User: How does an antibody grip a site where oily side chains, acids, bases and stretches of bare backbone all lie side by side? That is the problem posed by the UPF0231 protein Shewmr7_3366 from Shewanella sp.

Target: MEYEFRRNSLTGTYLASFSMDHEVLGQWFSEELGPELAKIQQVLDIIKDIQAGKRDSWRLIGGDLTLDLDEEQARIYANALGFEQEYELEESMSLYDAESEAYCGLEDLEEALLSWYKFVEKGR

Starting antibody Fv: VH: QVQLVQSGAEVKKPGSSVKVSCKASGYTFTDYYISWVRQAPGQGLEWIGGILPKKGRTNYNAKFQGRVTITVDKSTTTAYMELSSLRSEDTAVYFCARARGRTGRGSLAVWGQGTTVTVSS VL: DIQMTQSPSSLSASVGDRVTITCKASQSIDYNLAWYQQKPGKAPKFLIYAASNRASGVPDRFSGSGSGTDFTLTISSLQPEDFATYFCQQTYDEPYTFGQGTKLEIK

Advisor: It has to cover the nonpolar patches while finding partners for the polar groups it buries. Every structure and outcome here is computed, and none is measured.

H: and L: mark the antibody's heavy and light chains, each numbered sequentially, and target residues have no prefix. At the start, the light chain lies against W58, L60, I61 and F83, while the heavy loops meet the charged D56, R59, D68 and E71. Each variant is built on and compared with the best design so far, called the template.

User: What happens with the swaps L:Y31R and L:N53F?

Advisor: By the model, this variant is far more likely to bind, and it becomes the template. In CDR-L1, arginine keeps the tyrosine's backbone hydrogen bond to I61 and its contact with I61, G62 and G63. In CDR-L2, the asparagine only grazes F83, whereas phenylalanine rests against both A80 and F83. Covering that nonpolar patch may help, though neither swap is tested alone.

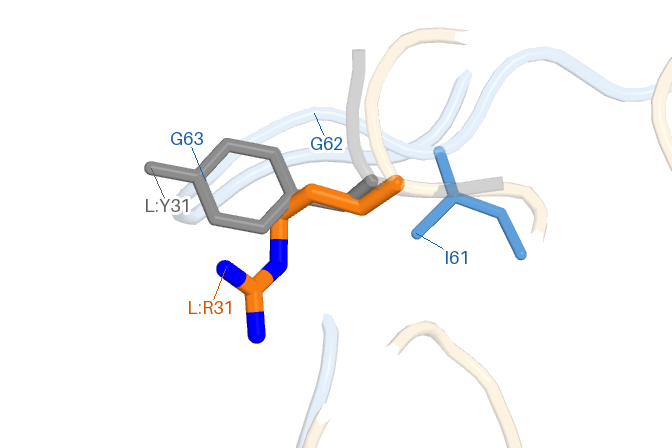
L:Y31R beside I61, G62 and G63, with the old side chain gray, the new one orange and target residues blue. Each close-up shows one of several predicted models, with close polar atoms joined by dashes; the text counts only contacts that most of the models share.

User: And H:R100N?

Advisor: Predicted binding becomes less likely, so the template stays. This CDR-H3 arginine lies against F83 and Y87, hydrogen-bonds to Y87 and forms a salt bridge with E86. The shorter, neutral asparagine touches only E84, which probably does not repay those losses.

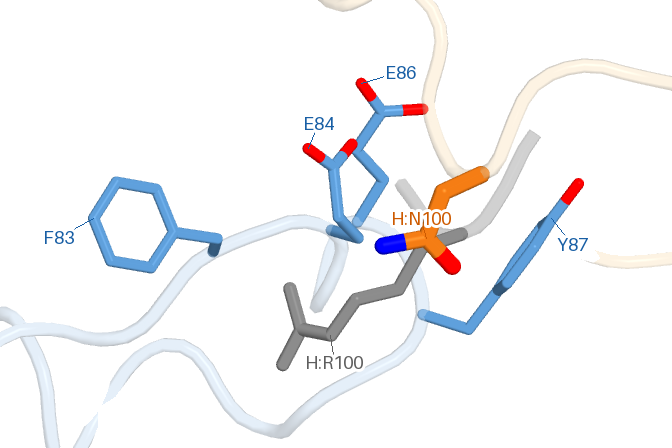
H:R100N with F83, E84, E86 and Y87.

User: What about L:Q27S with L:A50Y?

Advisor: The model finds this pair far less likely to bind, and it is dropped. The antibody has no reliable placement, so only the old contacts offer clues. L:Q27 makes no lasting contact, while L:A50 nestles against I61 and F83. A tyrosine may be too large for that space.

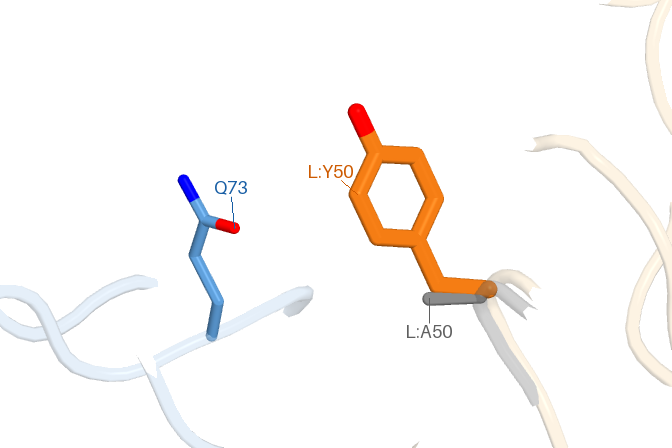
L:A50Y near Q73, with the template overlaid on the variant's pose.

User: How do H:Y32L and L:Y92T fare?

Advisor: Binding is far less likely in the prediction, with no trustworthy pose, and neither is kept. H:Y32 only brushes E86 and Y87. L:Y92, in CDR-L3, lies across Q42, W58 and L60 and hydrogen-bonds to Q42 and W58. Threonine cannot cover the same surface as a ring, which makes that swap the likelier cause.

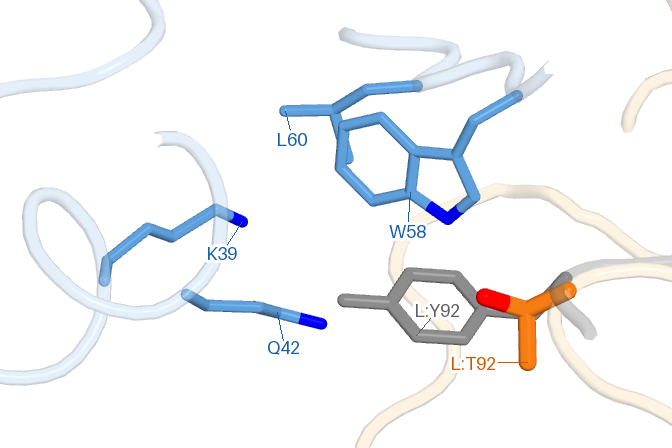
L:Y92T with K39, Q42, W58 and L60.

User: What does H:G101D do?

Advisor: It makes the design more likely to bind, by the model, and joins the template. The glycine hardly reaches E86 and Y87, whereas aspartate forms a salt bridge with R59. An acid plausibly helps this arginine-rich CDR-H3 sit beside a positive target residue, especially as H:R100 now lies close to R59 too.

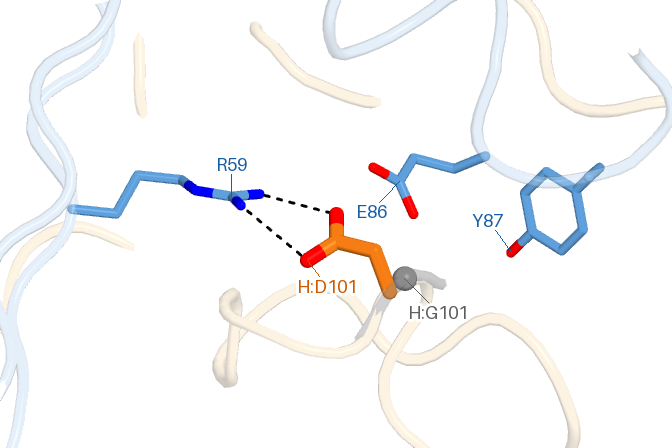
H:G101D with R59, E86 and Y87.

User: And H:L52N together with L:D30S?

Advisor: This variant is computed to be more likely to bind, and both swaps carry forward. In CDR-H2, a leucine with no stable contact becomes an asparagine that hydrogen-bonds to D56. In CDR-L1, serine gives up the aspartate's salt bridge to K39 and contact with L60, but bonds to the backbone of I61. Either new hydrogen bond could contribute.

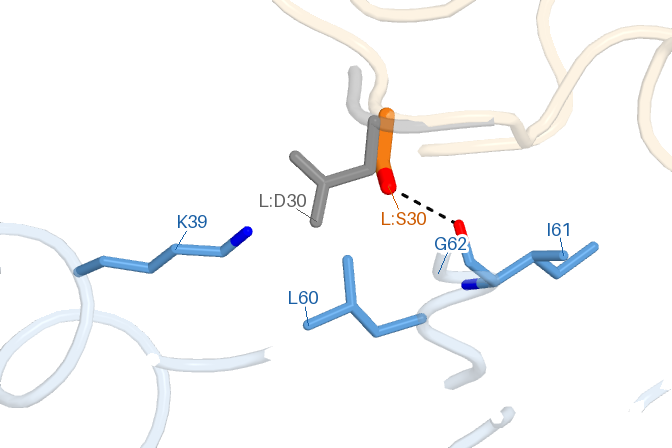
L:D30S with K39, L60, I61 and G62.

User: What comes of H:N52K and L:S56N?

Advisor: The modelled chance of binding is about the same, and the template stands. Lysine loses the bond to D56, and nearby H:K55 loses its salt bridge to E71. Meanwhile L:N56 touches and hydrogen-bonds to Y87, where serine only skims Q85. The gains and losses may cancel.

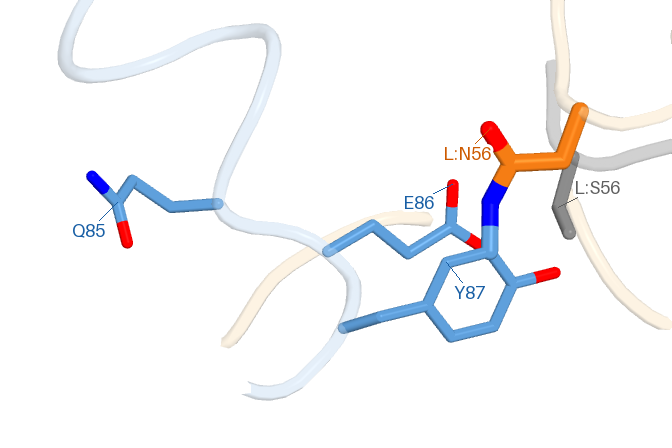
L:S56N with Q85, E86 and Y87.

User: Suppose the swaps are H:R57Y and H:T103Y?

Advisor: The model rates that about as likely to bind, so neither is adopted. H:Y57 still touches D56 but lacks the arginine's salt bridges to D56 and E71 and its bond to the G53 backbone. H:Y103 trades threonine's hydrogen bonds with R59 and D68 for one with D70, and spreads over S57, R59 and D68 to D70. Broader contact may offset the lost charge pairing.

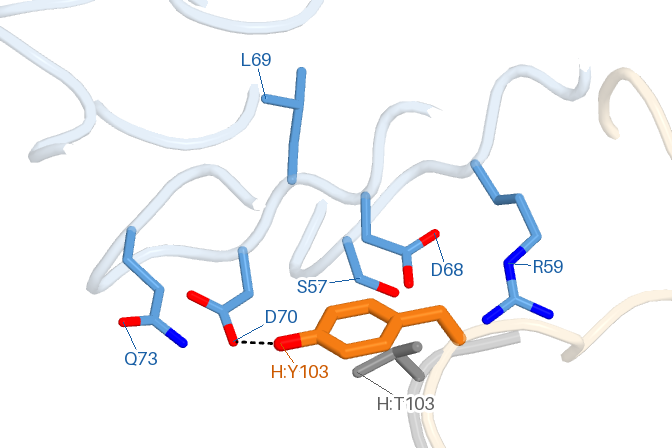
H:T103Y with S57, R59, D68, L69 and D70.

User: What about L:R31Y and L:F53N, restoring the starting residues?

Advisor: Binding is predicted to be about equally likely, and the template keeps L:R31 and L:F53. The backbone bond to I61 survives, as it needs no particular side chain. Asparagine still meets F83 but loses the ring's contacts with N79 and E84. The contacts do not explain why this pair matters so much in the starting design and so little here, though the intervening swaps may compensate.

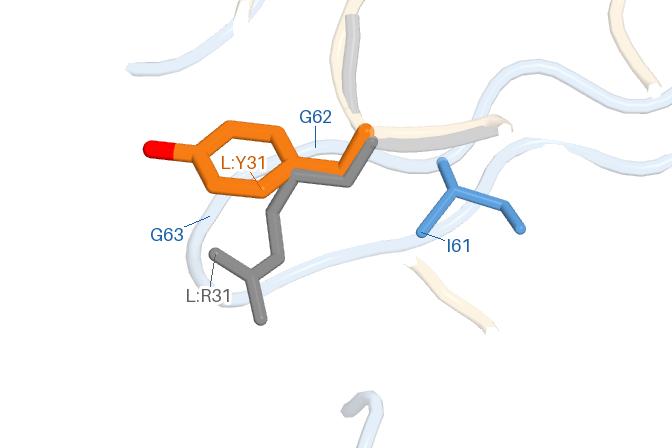
L:R31Y with I61, G62 and G63.

User: And H:D101W with H:R105Y?

Advisor: The computed likelihood of binding hardly moves, so the template is unchanged. Tryptophan replaces the salt bridge by lying against R59, F83 and E86. H:Y105 loses the arginine's links to D56 and S57 but bonds to R59 through its own backbone, and the pose shifts. An aromatic face may be another way to accommodate R59.

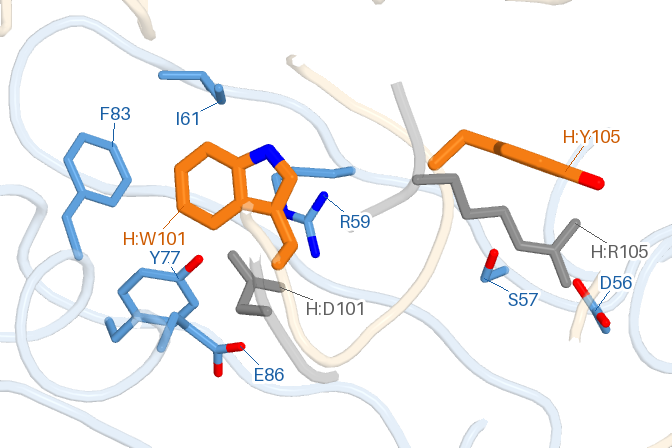
H:D101W and H:R105Y with D56, S57, R59, F83 and E86.

User: What happens with H:R100N and L:Y92F?

Advisor: By the model it is about as likely to bind, and it is not kept. Phenylalanine loses the hydrogen bond to Q42 but retains the backbone bond to W58 and the contacts with W58 and L60. H:N100 lets go of G82 and F83, yet also removes a positive charge beside R59, while H:R102 picks up E84 and E86. That may be why a swap that hurts on the earlier template is tolerated in this pair.

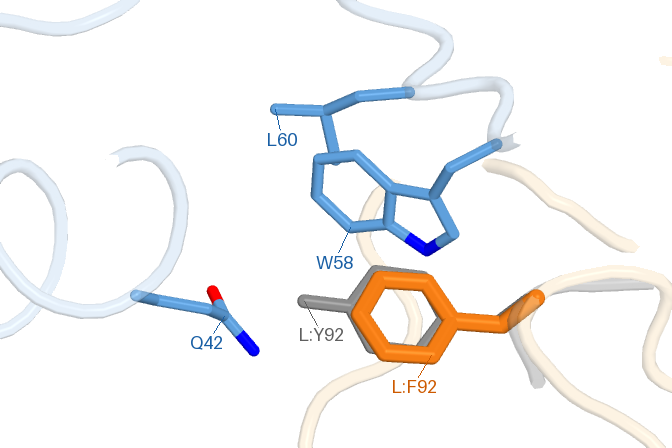
L:Y92F with Q42, W58 and L60.

User: How about H:N52Y and L:N32F?

Advisor: The prediction is that these are far less likely to bind, and both are discarded. No dependable pose emerges. In the template, H:N52 bonds to D56, and L:N32 bonds to the backbone of R59 and I61. Phenylalanine's side chain cannot make such bonds, and either ring may crowd the interface.

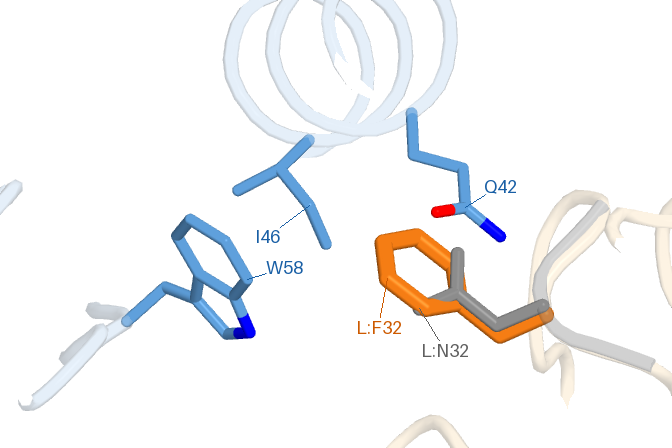
L:N32F near Q42, I46 and W58, with the template overlaid on the variant's pose.

User: And L:N32W with L:D93Y?

Advisor: Modelled binding is far less likely, the placement is uncertain, and the template stays. The swaps remove both the amide that bonds to the target's backbone and the acid that pairs with R55. Large aromatics appear to be poor substitutes, though their separate effects are unknown.

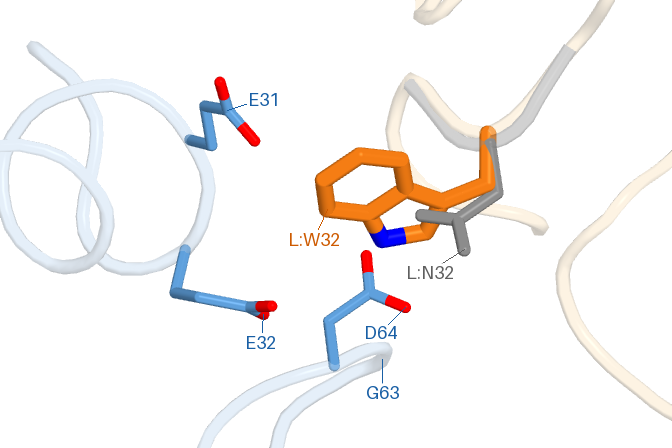
L:N32W near E31, E32, G63 and D64, with the template overlaid on the variant's pose.

User: What does H:D101G do on its own?

Advisor: It leaves the design far less likely to bind, by the model, so the aspartate remains. Glycine loses the salt bridge to R59 and makes no lasting contact, and L:Y49 also loses its hydrogen bond to R59. Single swaps in both directions now favor the acid over glycine.

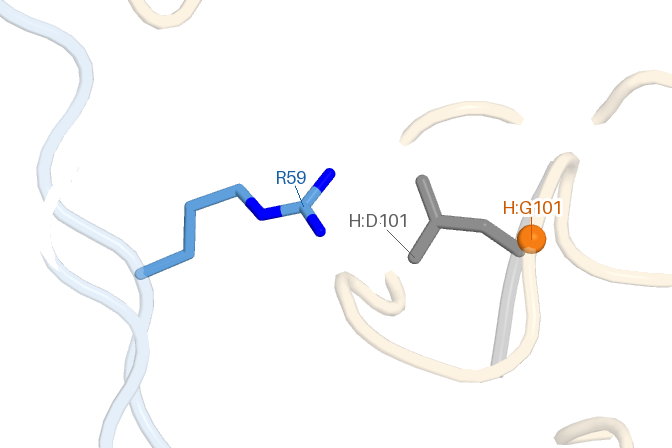
H:D101G with R59.

User: What about H:N52F and L:F53N?

Advisor: Together they make predicted binding far less likely, and they are set aside. H:F52 cannot hydrogen-bond to D56 and scarcely meets it. L:N53 only brushes F83, where the ring covers N79, F83 and E84, and H:R100 also comes away from G82 and F83. Since L:F53N is tolerated alongside L:R31Y, suspicion falls on H:N52F or on the combination.

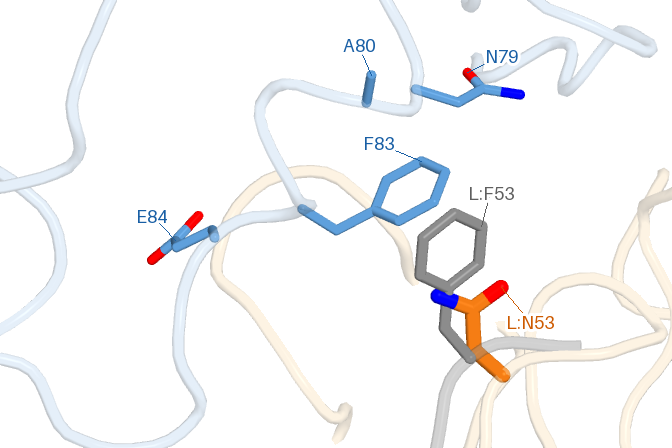
L:F53N with N79, A80, F83 and E84.

User: And L:S30G with L:Y92F?

Advisor: The model sees no real change in the likelihood of binding, and the template holds. Glycine loses the serine's bond to the I61 backbone. Phenylalanine loses the bond to Q42 while staying on W58 and L60. Neither hydroxyl seems essential.

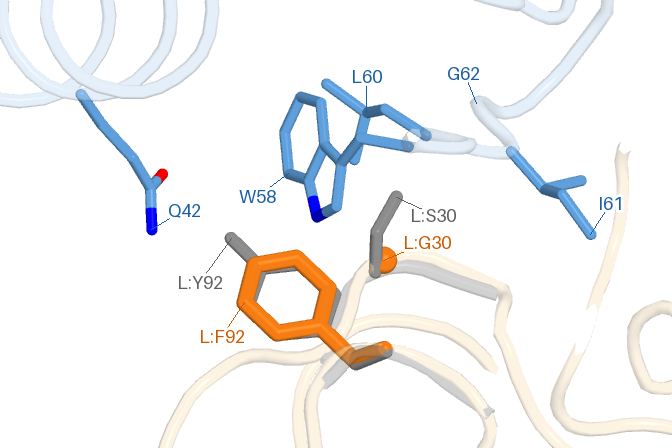
L:Y92F and L:S30G with Q42, W58, L60, I61 and G62.

User: What comes of H:R105N and L:Y92F?

Advisor: This variant is slightly more likely to bind, by the model, and becomes the template. H:N105 keeps a hydrogen bond to S57 but gives up the salt bridge to D56, against which H:N52 now rests. L:F92 covers Q42, W58 and L60 and keeps its backbone bond to W58. H:T103 also exchanges its bonds to R59 and D68 for one from its backbone to S57. The small gain has no clear single source.

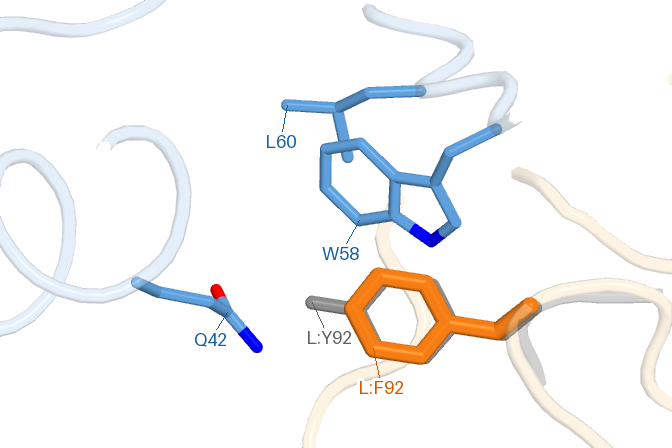
L:Y92F with Q42, W58 and L60.

User: How do H:N52Y and L:F53V fare?

Advisor: They come out less likely to bind in the prediction, and neither is retained. Tyrosine loses the asparagine's bond to D56 and only grazes it. Valine makes no consistent contact where phenylalanine reaches N79, F83 and E84, so it may be too short despite being nonpolar. Either loss could matter.

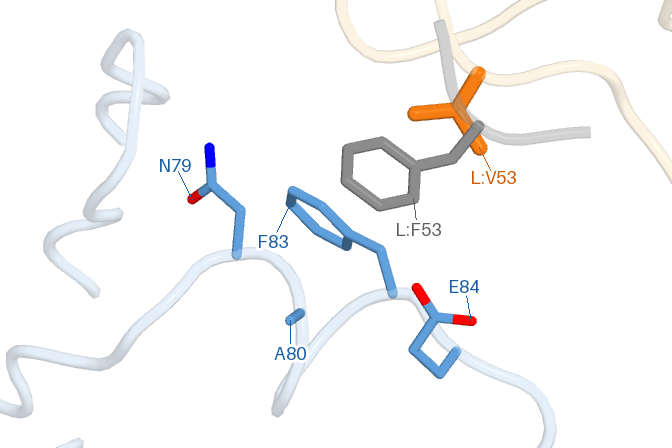
L:F53V with N79, A80, F83 and E84.

User: And L:F53R?

Advisor: By the model, binding is less likely, so phenylalanine stays. Arginine still lies against N79 and F83 and adds a bond to the N79 backbone, but it loses E84. Elsewhere, H:D101 ends up near the like-charged E84, and H:R57 and H:R100 lose bonds to the target's backbone. The cost may come from that wider rearrangement.

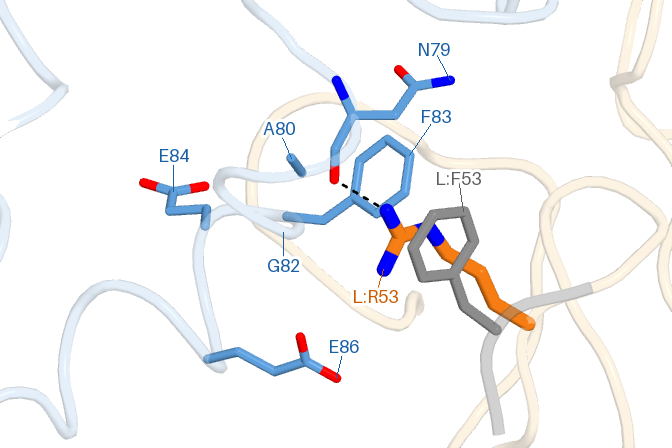
L:F53R with N79, G82, F83, E84 and E86.

User: Which design is best overall?

Advisor: It is the template carrying H:L52N, H:G101D, H:R105N, L:D30S, L:Y31R, L:N53F and L:Y92F. The model finds it far more likely to bind than the starting antibody and is confident in its interface.

Final design: VH: QVQLVQSGAEVKKPGSSVKVSCKASGYTFTDYYISWVRQAPGQGLEWIGGINPKKGRTNYNAKFQGRVTITVDKSTTTAYMELSSLRSEDTAVYFCARARDRTGNGSLAVWGQGTTVTVSS VL: DIQMTQSPSSLSASVGDRVTITCKASQSISRNLAWYQQKPGKAPKFLIYAASFRASGVPDRFSGSGSGTDFTLTISSLQPEDFATYFCQQTFDEPYTFGQGTKLEIK

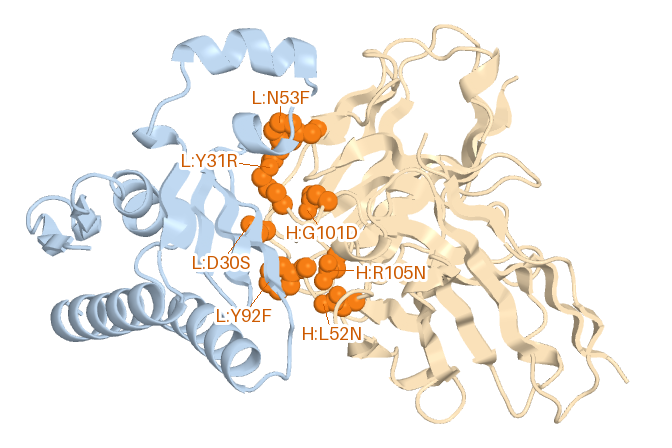
The whole final complex, with the target pale blue, the binder pale orange and side chains that differ from the start as orange spheres.

User: So what does this target want from a binder?

Advisor: The predictions favor a light chain that follows the strand from W58 to I61. That means a small amide at L:N32 to bond with the target's backbone, a backbone bond from L:31 with either arginine or tyrosine, and an aromatic ring at L:92 over W58 and L60, its hydroxyl optional. Around F83, they favor a small L:A50 and prefer phenylalanine to arginine at L:53, although asparagine can serve in some settings.

On the charged side, the clearest preference is for a partner to R59 at H:101. Aspartate has the strongest support, and tryptophan is tolerated alongside H:R105Y. Short polar side chains at H:52 and H:105 suit D56 and S57, while H:K55, H:R57 and L:D93 supply salt bridges to E71, D56 and R55.

The predictions argue against glycine at H:101. They also disfavor aromatics at H:52, L:32, L:50 and L:93, and loss of the ring at L:92, though those warnings rest on paired swaps.